Designing a minibinder for the protein component of ribonuclease P

A lone histidine sits on a helix of the target, in a site where arginines and lysines surround a patch of hydrophobic side chains. The target is the protein component of bacterial ribonuclease P, the enzyme that trims the 5′ leader from precursor tRNAs.

Target sequence: MPVLQTRKEFLRVQGHGRKFRGKHLLLLIANGPNRIGLTVSRKVGNAVIRNRVRRRLREILRTHPDLLCSGYDHVVVALPSAAGAEYFTMTEELTCLLERARDWVSHKRSSSD

Starting binder, a 63-residue minibinder: QEEENRAIARLAEKISAWLENGGEDPAERRMLEREIKKFAKQTKDEDLKIIYEILLDMLEDDD

The two are predicted to dock like this:
Amino acid sequence: MPVLQTRKEFLRVQGHGRKFRGKHLLLLIANGPNRIGLTVSRKVGNAVIRNRVRRRLREILRTHPDLLCSGYDHVVVALPSAAGAEYFTMTEELTCLLERARDWVSHKRSSSD
Amino acid sequence: QEEENRAIARLAEKISAWLENGGEDPAERRMLEREIKKFAKQTKDEDLKIIYEILLDMLEDDD
């Protein structure tokens, strides 16, 4: 699973990307070579808590690769409430956001043909 | 909400330009920090406050 590596790469997606908002997560997508980035707000908690949230999000993305939008970079942002969210709640929310993004991409591609 | 989306995009572009110029001008960094903090304080959308704070973290090279 290719990853965003630089602050510039994250900035492009986070600044210009199409936003899909949930309760605990924010999904941003921008045209790109299928890279994935995870951003966890410092207000989520200390480093131990933030790393746990990163691992959970990584696992959700690893187990749902078909939901990712081909031709797009994705950034998933964990909002402060993510620290208290159950794993299944985060899974349902992230998969819902990814499905919404896929629907948006599909509609956009039909329009631009 | 759309005004804040444009502000976020503009801030991201300024930070990216600052990084492309070497990311070492402390006066420009401080100016960007003040601008981001101003938007973060003024917004009433708690989720957007987090986005502004993420942009600020990118200036500080913090995880």
């Amino acid at each position: 699973m290719p990853v965003l590596q630089t602050r510039k790469e994250f900035l492009r997606v986070q600044g210009h990307g199409r936003k899909f908002r949930g309760k605990h997560l924010l999904l941003l997508i921008a045209n790109g070579p299928n890279r994935i980035g995870l951003t966890v707000s410092r207000k989520v908690g200390n480093a131990v808590i933030r790393n746990r949230v990163r691992r959970r999000l990584r696992e959700i993305l690893r187990t749902h690769p078909d939901l990712l939008c081909s031709g797009y970079d994705h950034v998933v942002v964990a909002l402060p409430s993510a620290a208290g969210a159950e794993y299944f709640t985060m899974t349902e929310e992230l998969t819902c956001l990814l499905e919404r993004a896929r629907d948006w991409v599909s509609h956009k591609r039909s329009s631009s043909d | 909400q759309e005004e804040e989306n444009r502000a976020i995009a503009r801030l991201a572009e300024k930070i990216s330009a600052w990084l492309e110029n070497g990311g070492e001008d402390p006066a420009e960094r401080r100016m960007l920090e003040r601008e981001i903090k101003k938007f973060a304080k003024q917004t009433k959308d708690e989720d957007l406050k987090i986005i502004y704070e993420i942009l600020l973290d990118m200036l500080e090279d913090d995880d």

The binder meets the target mainly through its first and third helices. Each design below makes one or two substitutions in the parent sequence, meaning the best sequence so far, and is compared with it. All structures and effects here come from a structural model, so they are plausible predictions that no experiment has checked.

1. What does I8L do in the binder's first helix? Ile8 only grazes the target's Gln14 and Gly15. Result: Predicted affinity is much higher, and I8L enters the parent sequence. Leu8 rests against Gly15, while binder Ile50 trades its contact with target Pro80 for one with Arg21. Glycine leaves the helix backbone exposed, and leucine, which branches farther from its own backbone than isoleucine, probably covers that surface better.

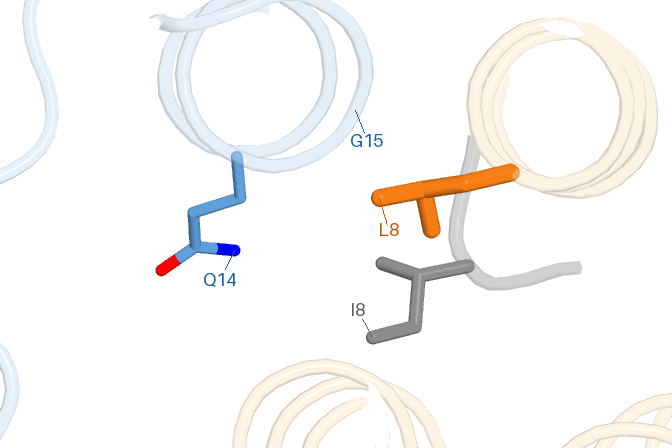
I8L beside target Gln14 and Gly15, with the old side chain in gray, the new one in orange and the target's residues in blue. These views use one predicted model apiece and draw its polar contacts as dashes; the text follows the consensus of the predictions, so the two can differ.

2. How does E13D+I54L fare? Glu13, in the first helix, brushes target His16, and Ile54, in the third, lies against the strand residues Thr39 and Val77. Result: The modelled interaction gets stronger, and both substitutions are carried forward. Asp13 hydrogen-bonds to His16, while Leu54 keeps Val77 and meets Gln14 in place of Thr39. A better-placed carboxylate or a better hydrophobic fit could be responsible, and this design cannot separate the two.

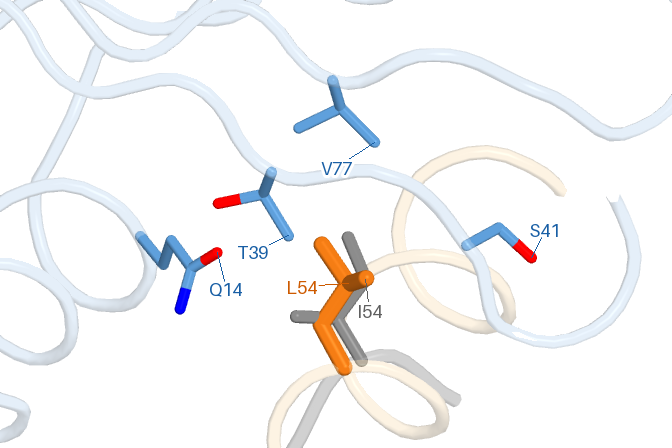
I54L with target Gln14, Thr39, Ser41 and Val77.

3. What happens when E53D shortens an acid in the third helix? Glu53 forms a salt bridge with target Lys43. Result: Predicted binding is about the same, so Glu53 stays. Asp53 makes no lasting contact with the target. The bridge seems to be worth little, perhaps because water competes well for such charges.

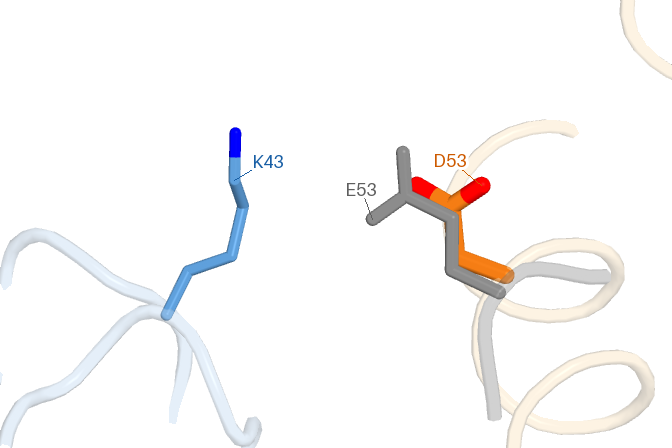
E53D near target Lys43.

4. What about an aromatic ring one turn along, with D57Y? Asp57 has only a glancing contact with target Arg42. Result: The modelled interaction hardly changes, and the parent sequence stands. Tyr57 does lie against Arg42, a common pairing of ring and guanidinium, but the closer contact brings no evident benefit.

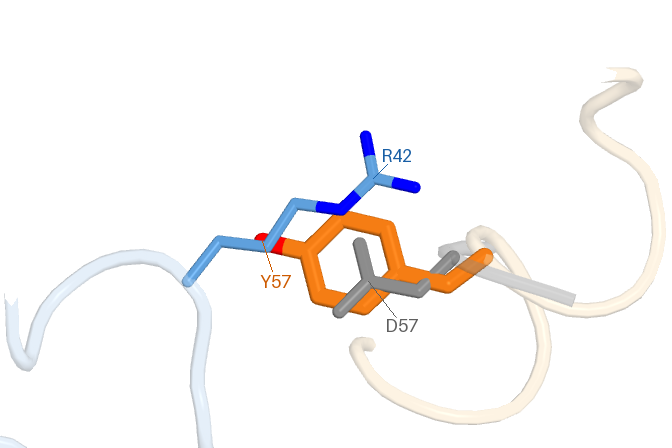
D57Y next to target Arg42.

5. How does the third helix respond to E53K+L54V? Glu53 pairs with target Lys43, and Leu54 touches Gln14 and Val77. Result: Predicted affinity stays roughly level, and neither substitution is kept. Lys53 finds no steady partner, and the smaller Val54 contacts Thr39 instead. Unless the effects cancel, this supports the idea that the Lys43 bridge is dispensable and suggests some freedom in hydrophobic shape at position 54.

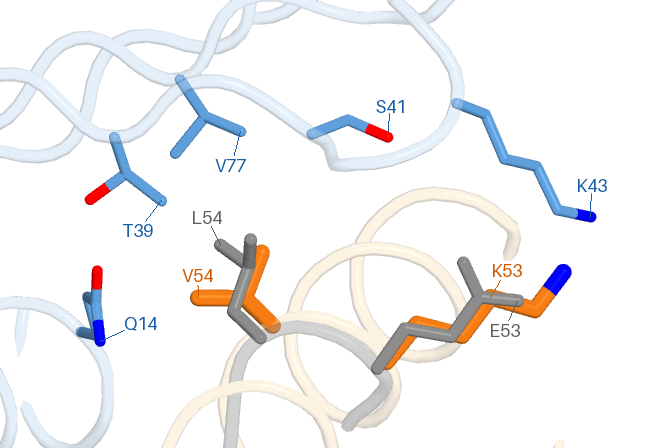
E53K+L54V with target Gln14, Thr39, Ser41, Lys43 and Val77.

6. What comes of changing both helices with A9H+L55E? Ala9 sits against target His16, and Leu55 just reaches Leu11 and Gln14. Result: The pair is predicted to impair binding severely and is dropped. His9 still meets His16 and Glu55 presses on Leu11, but binder Asn5 loses its hydrogen bond to target Lys19. The larger ring may crowd the helices apart, or the new charge may be costly beside a leucine; either could be to blame.

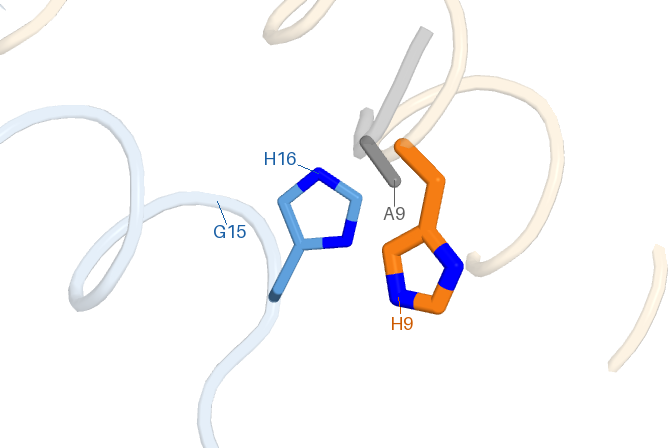
A9H beside target Gly15 and His16.

7. What is the effect of M58L? Met58, in the third helix, lies against target Arg7, Phe10 and Leu11, and has a backbone hydrogen bond with Arg7. Result: There is little change in predicted binding, and Met58 remains. Leu58 preserves everything except the contact with Phe10. Either hydrophobic side chain appears adequate here, even though leucine has less reach.

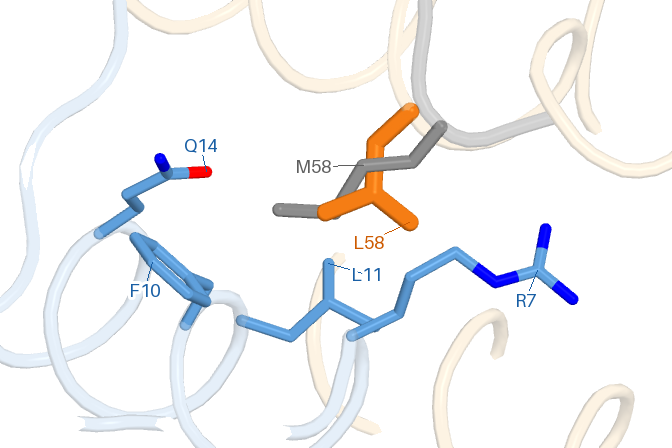
M58L with target Arg7, Phe10, Leu11 and Gln14.

8. How does a charge behave late in the first helix, with L19D? Leu19 leans on target Arg7. Result: The modelled interaction is about as strong as before, so the substitution is not adopted. Asp19 stays against Arg7 and forms a salt bridge with it, while the backbone hydrogen bond between binder Met58 and Arg7 disappears. The new charge pair may simply offset the hydrophobic surface given up.

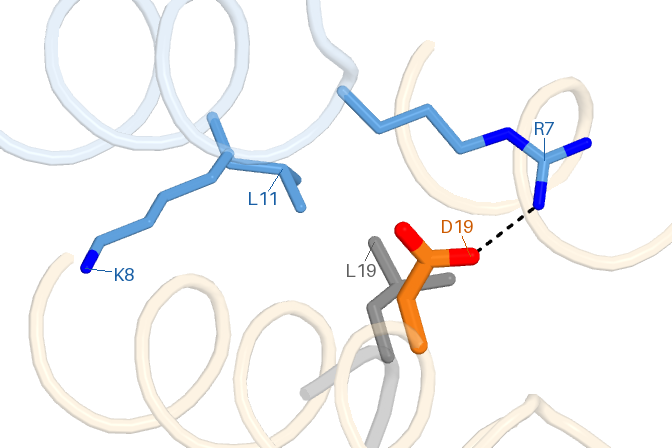
L19D near target Arg7, Lys8 and Leu11.

9. What follows from L8E+L54M? Leu8 covers target Gly15, and Leu54 contacts Gln14 and Val77. Result: Predicted affinity is far lower, and the pair is discarded. The model cannot place the binder with confidence, so there are no new contacts to read. Putting a carboxylate against the glycine's bare surface is a plausible cause, but Met54 may contribute too.

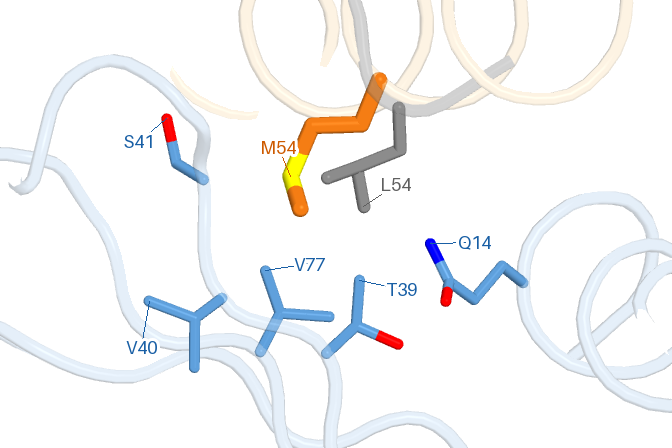
L54M with target Gln14, Thr39, Val40, Ser41 and Val77.

10. What does N5I do near the binder's amino terminus? Asn5 hydrogen-bonds to Lys19, on a target strand. Result: The modelled interaction gets weaker, and Asn5 is retained. Ile5 cannot accept a hydrogen bond through its side chain and only skims Gly15. The likely cost is a polar contact lost with little packing in return.

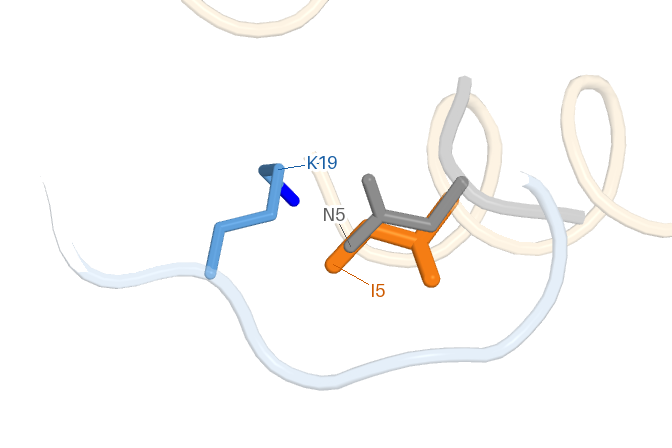
N5I near target Lys19.

11. How does a neutral amide fare at position 8, with L8Q? The parent's Leu8 lies on target Gly15. Result: This substitution is predicted to impair binding greatly, and Leu8 stays. Gln8 hydrogen-bonds to the Gly15 backbone, but target Lys19 loses its contacts with binder Asn5 and Asp47, and Gln14 loses binder Ile51. The new bond apparently cannot replace leucine's nonpolar fit, which may help seat both helices.

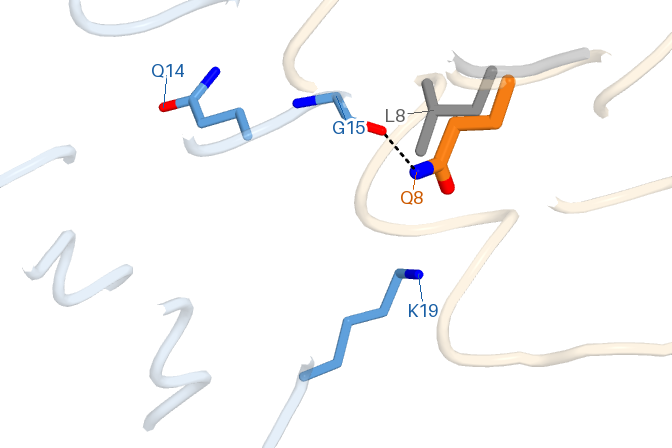
L8Q with target Gln14, Gly15 and Lys19.

12. What happens when D57S removes a charge from the third helix? Asp57 is at the fringe of contact with target Arg42. Result: Predicted affinity is essentially unchanged, and the parent sequence is kept. Ser57 makes the same faint contact. With aspartate, tyrosine and serine all faring alike, this position seems to ask little of its side chain.

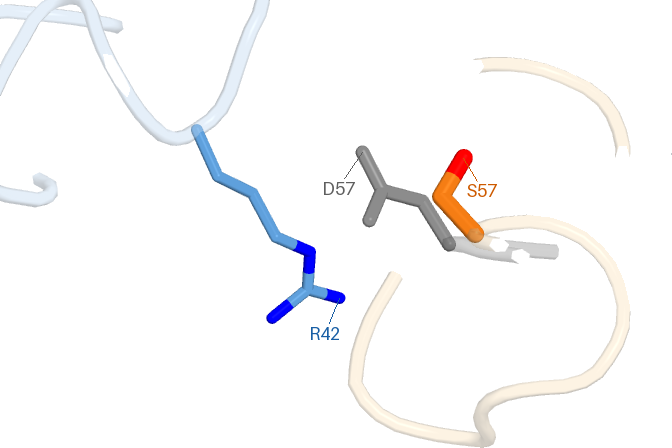
D57S next to target Arg42.

13. What about an amide at position 19, with L19Q? Leu19 rests on target Arg7. Result: Predicted affinity is lower, so Gln19 is set aside. It still lies against Arg7, and the contacts alone do not explain the drop. One reading is that glutamine gives up leucine's hydrophobicity without the compensating salt bridge that aspartate offers.

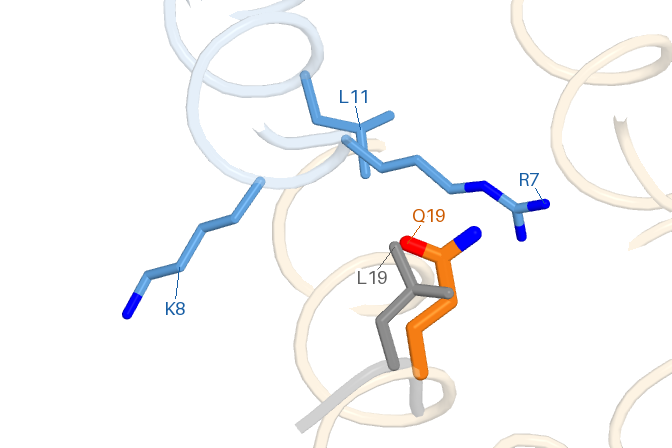
L19Q near target Arg7, Lys8 and Leu11.

14. How does A9T fare? Ala9 places its methyl group against target His16. Result: The modelled interaction weakens, and Ala9 stays. Thr9 keeps the His16 contact and adds a hydrogen bond to the Gly15 backbone. Its branched side chain may fit the gap poorly, and threonine also favors helices less than alanine does. A preference for a small residue would be consistent with the A9H+L55E design too.

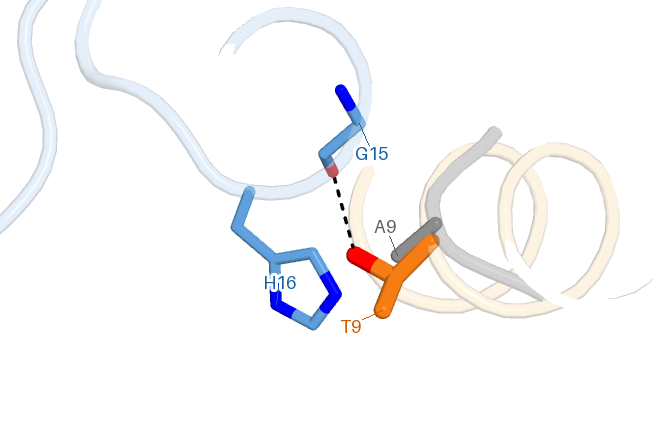
A9T beside target Gly15 and His16.

15. What does a larger side chain do at position 8, with L8Y? Leu8 sits over target Gly15. Result: Predicted binding is much weaker, and the substitution is rejected. Tyr8 lies against Gln14 and Gly15 and hydrogen-bonds to the Gln14 backbone. In the third helix, however, Ile50 loses target Leu79 and Ile51 loses Gln14. The ring probably disturbs the seating of the binder, and as with glutamine, a new hydrogen bond does not make up for it.

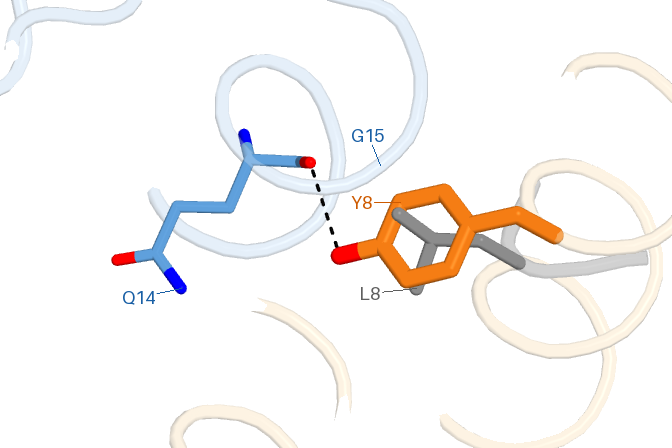
L8Y with target Gln14 and Gly15.

16. What is the effect of A12L, in the middle of the first helix? Ala12 lightly touches target Leu11 and Gly15. Result: A12L is predicted to impair binding, so Ala12 remains. Leu12 contacts Leu11, Gly15 and His16, and binder Leu19 picks up target Lys8. Meanwhile, binder Asn5, Leu8 and Ala9 lose their respective partners, Lys19, Gly15 and His16. This pattern suggests a wedge that lifts the start of the helix off the target.

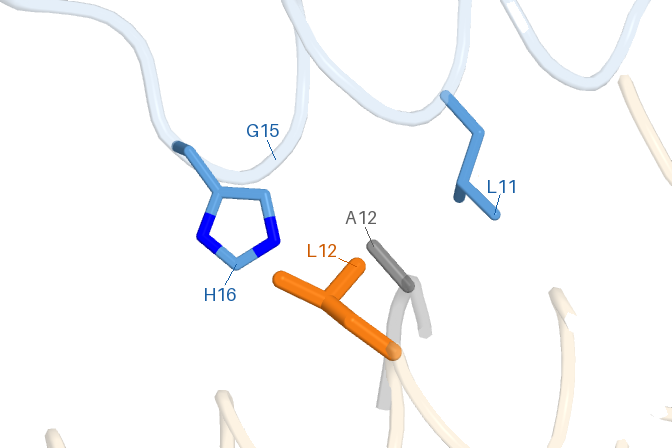
A12L with target Leu11, Gly15 and His16.

17. How does an aromatic ring behave at position 19, with L19F? Leu19 contacts target Arg7. Result: The substitution is predicted to improve binding and joins the parent sequence. Phe19 keeps Arg7 and also reaches Leu11, although the backbone hydrogen bond between binder Met58 and Arg7 is lost. The ring probably buries more nonpolar surface than leucine, aspartate or glutamine can, and its face is well suited to an arginine.

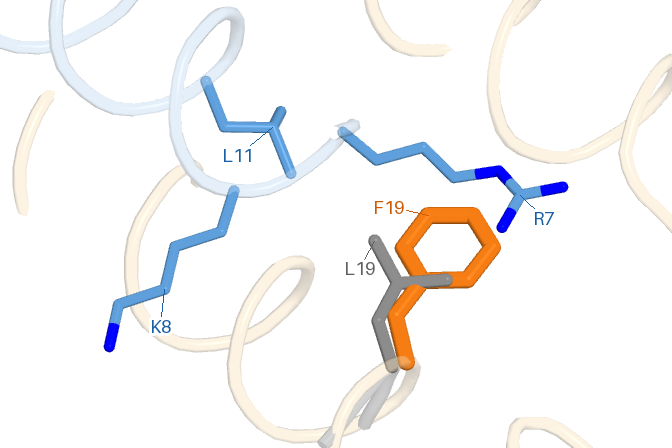
L19F near target Arg7, Lys8 and Leu11.

18. What does E60D do near the binder's carboxyl terminus? Glu60 has no consistent contact with the target. Result: The modelled interaction is neither clearly stronger nor weaker, and Glu60 is kept. Asp60 forms a salt bridge with target Arg42. As at Lys43, a charge pair on this side of the site appears to count for little.

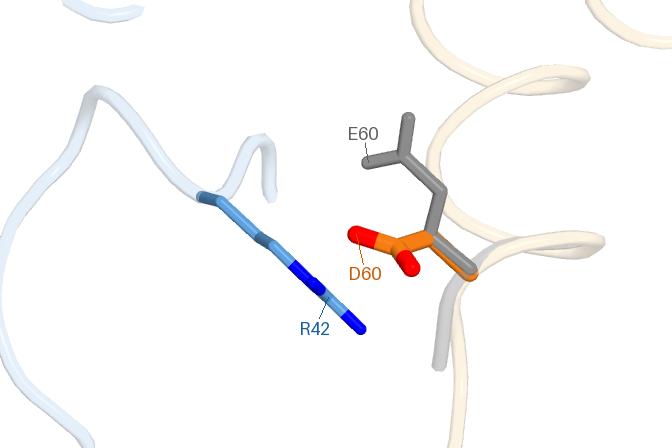
E60D next to target Arg42.

19. How does S16G+D47T fare? Ser16, in the first helix, grazes target Lys8 and Leu11, while Asp47, in the third, lies against Lys19 and Arg21 and forms a salt bridge with the latter. Result: Predicted affinity is about the same, and neither substitution is carried forward. Gly16 still brushes Leu11, and Thr47 contacts Lys19 and Leu26. Binder Leu48 gains Lys19 as Ile50 loses Leu26. The rearranged packing may compensate for the missing bridge, though the paired change leaves that uncertain.

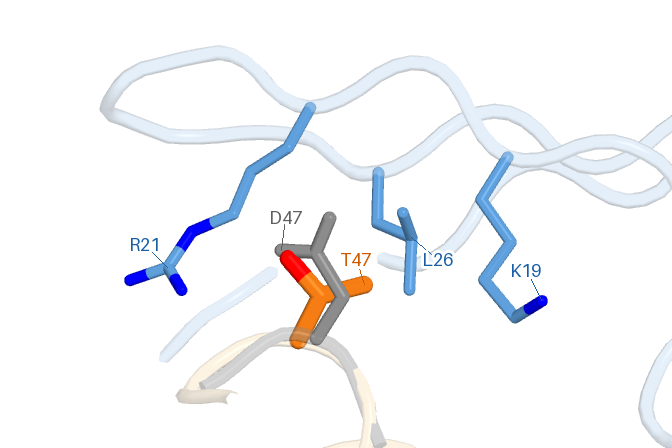
D47T with target Lys19, Arg21 and Leu26.

The best sequence overall is design 17, which carries I8L+E13D+L19F+I54L. Its modelled interface is confident, and its predicted affinity is much higher than that of the starting binder.

Final sequence: QEEENRALARLADKISAWFENGGEDPAERRMLEREIKKFAKQTKDEDLKIIYELLLDMLEDDD

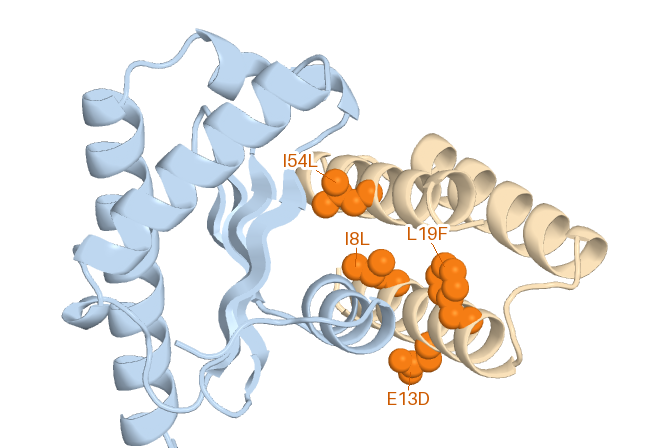
The final complex, with the target in pale blue, the binder in pale orange and the side chains that differ from the start as orange spheres.

So what does this target want from a binder? The predictions favor a first helix that fits closely along the target's helix from Arg7 to His16. That means leucine at binder position 8 over Gly15, small alanines at 9 and 12, and phenylalanine at 19 against Arg7 and Leu11. They also favor keeping Asn5 for its hydrogen bond to Lys19. Asp13, facing His16, and Leu54, over Thr39 and Val77, are supported only as a pair.

The third helix supplies hydrophobic packing through Ile50, Ile51, Leu54 and Met58, although the two isoleucines are never varied and leucine serves about as well at 58. Binder positions 53, 57 and 60 look tolerant: despite the target's many positive charges, making or breaking a salt bridge to Arg42 or Lys43 barely moves predicted affinity.

The predictions argue against polar or bulky residues at position 8, larger ones at 9 and 12, isoleucine at 5 and glutamine at 19. They also caution against judging a substitution by its own new contacts, since an added hydrogen bond or a bigger side chain can come at the expense of the fit around it.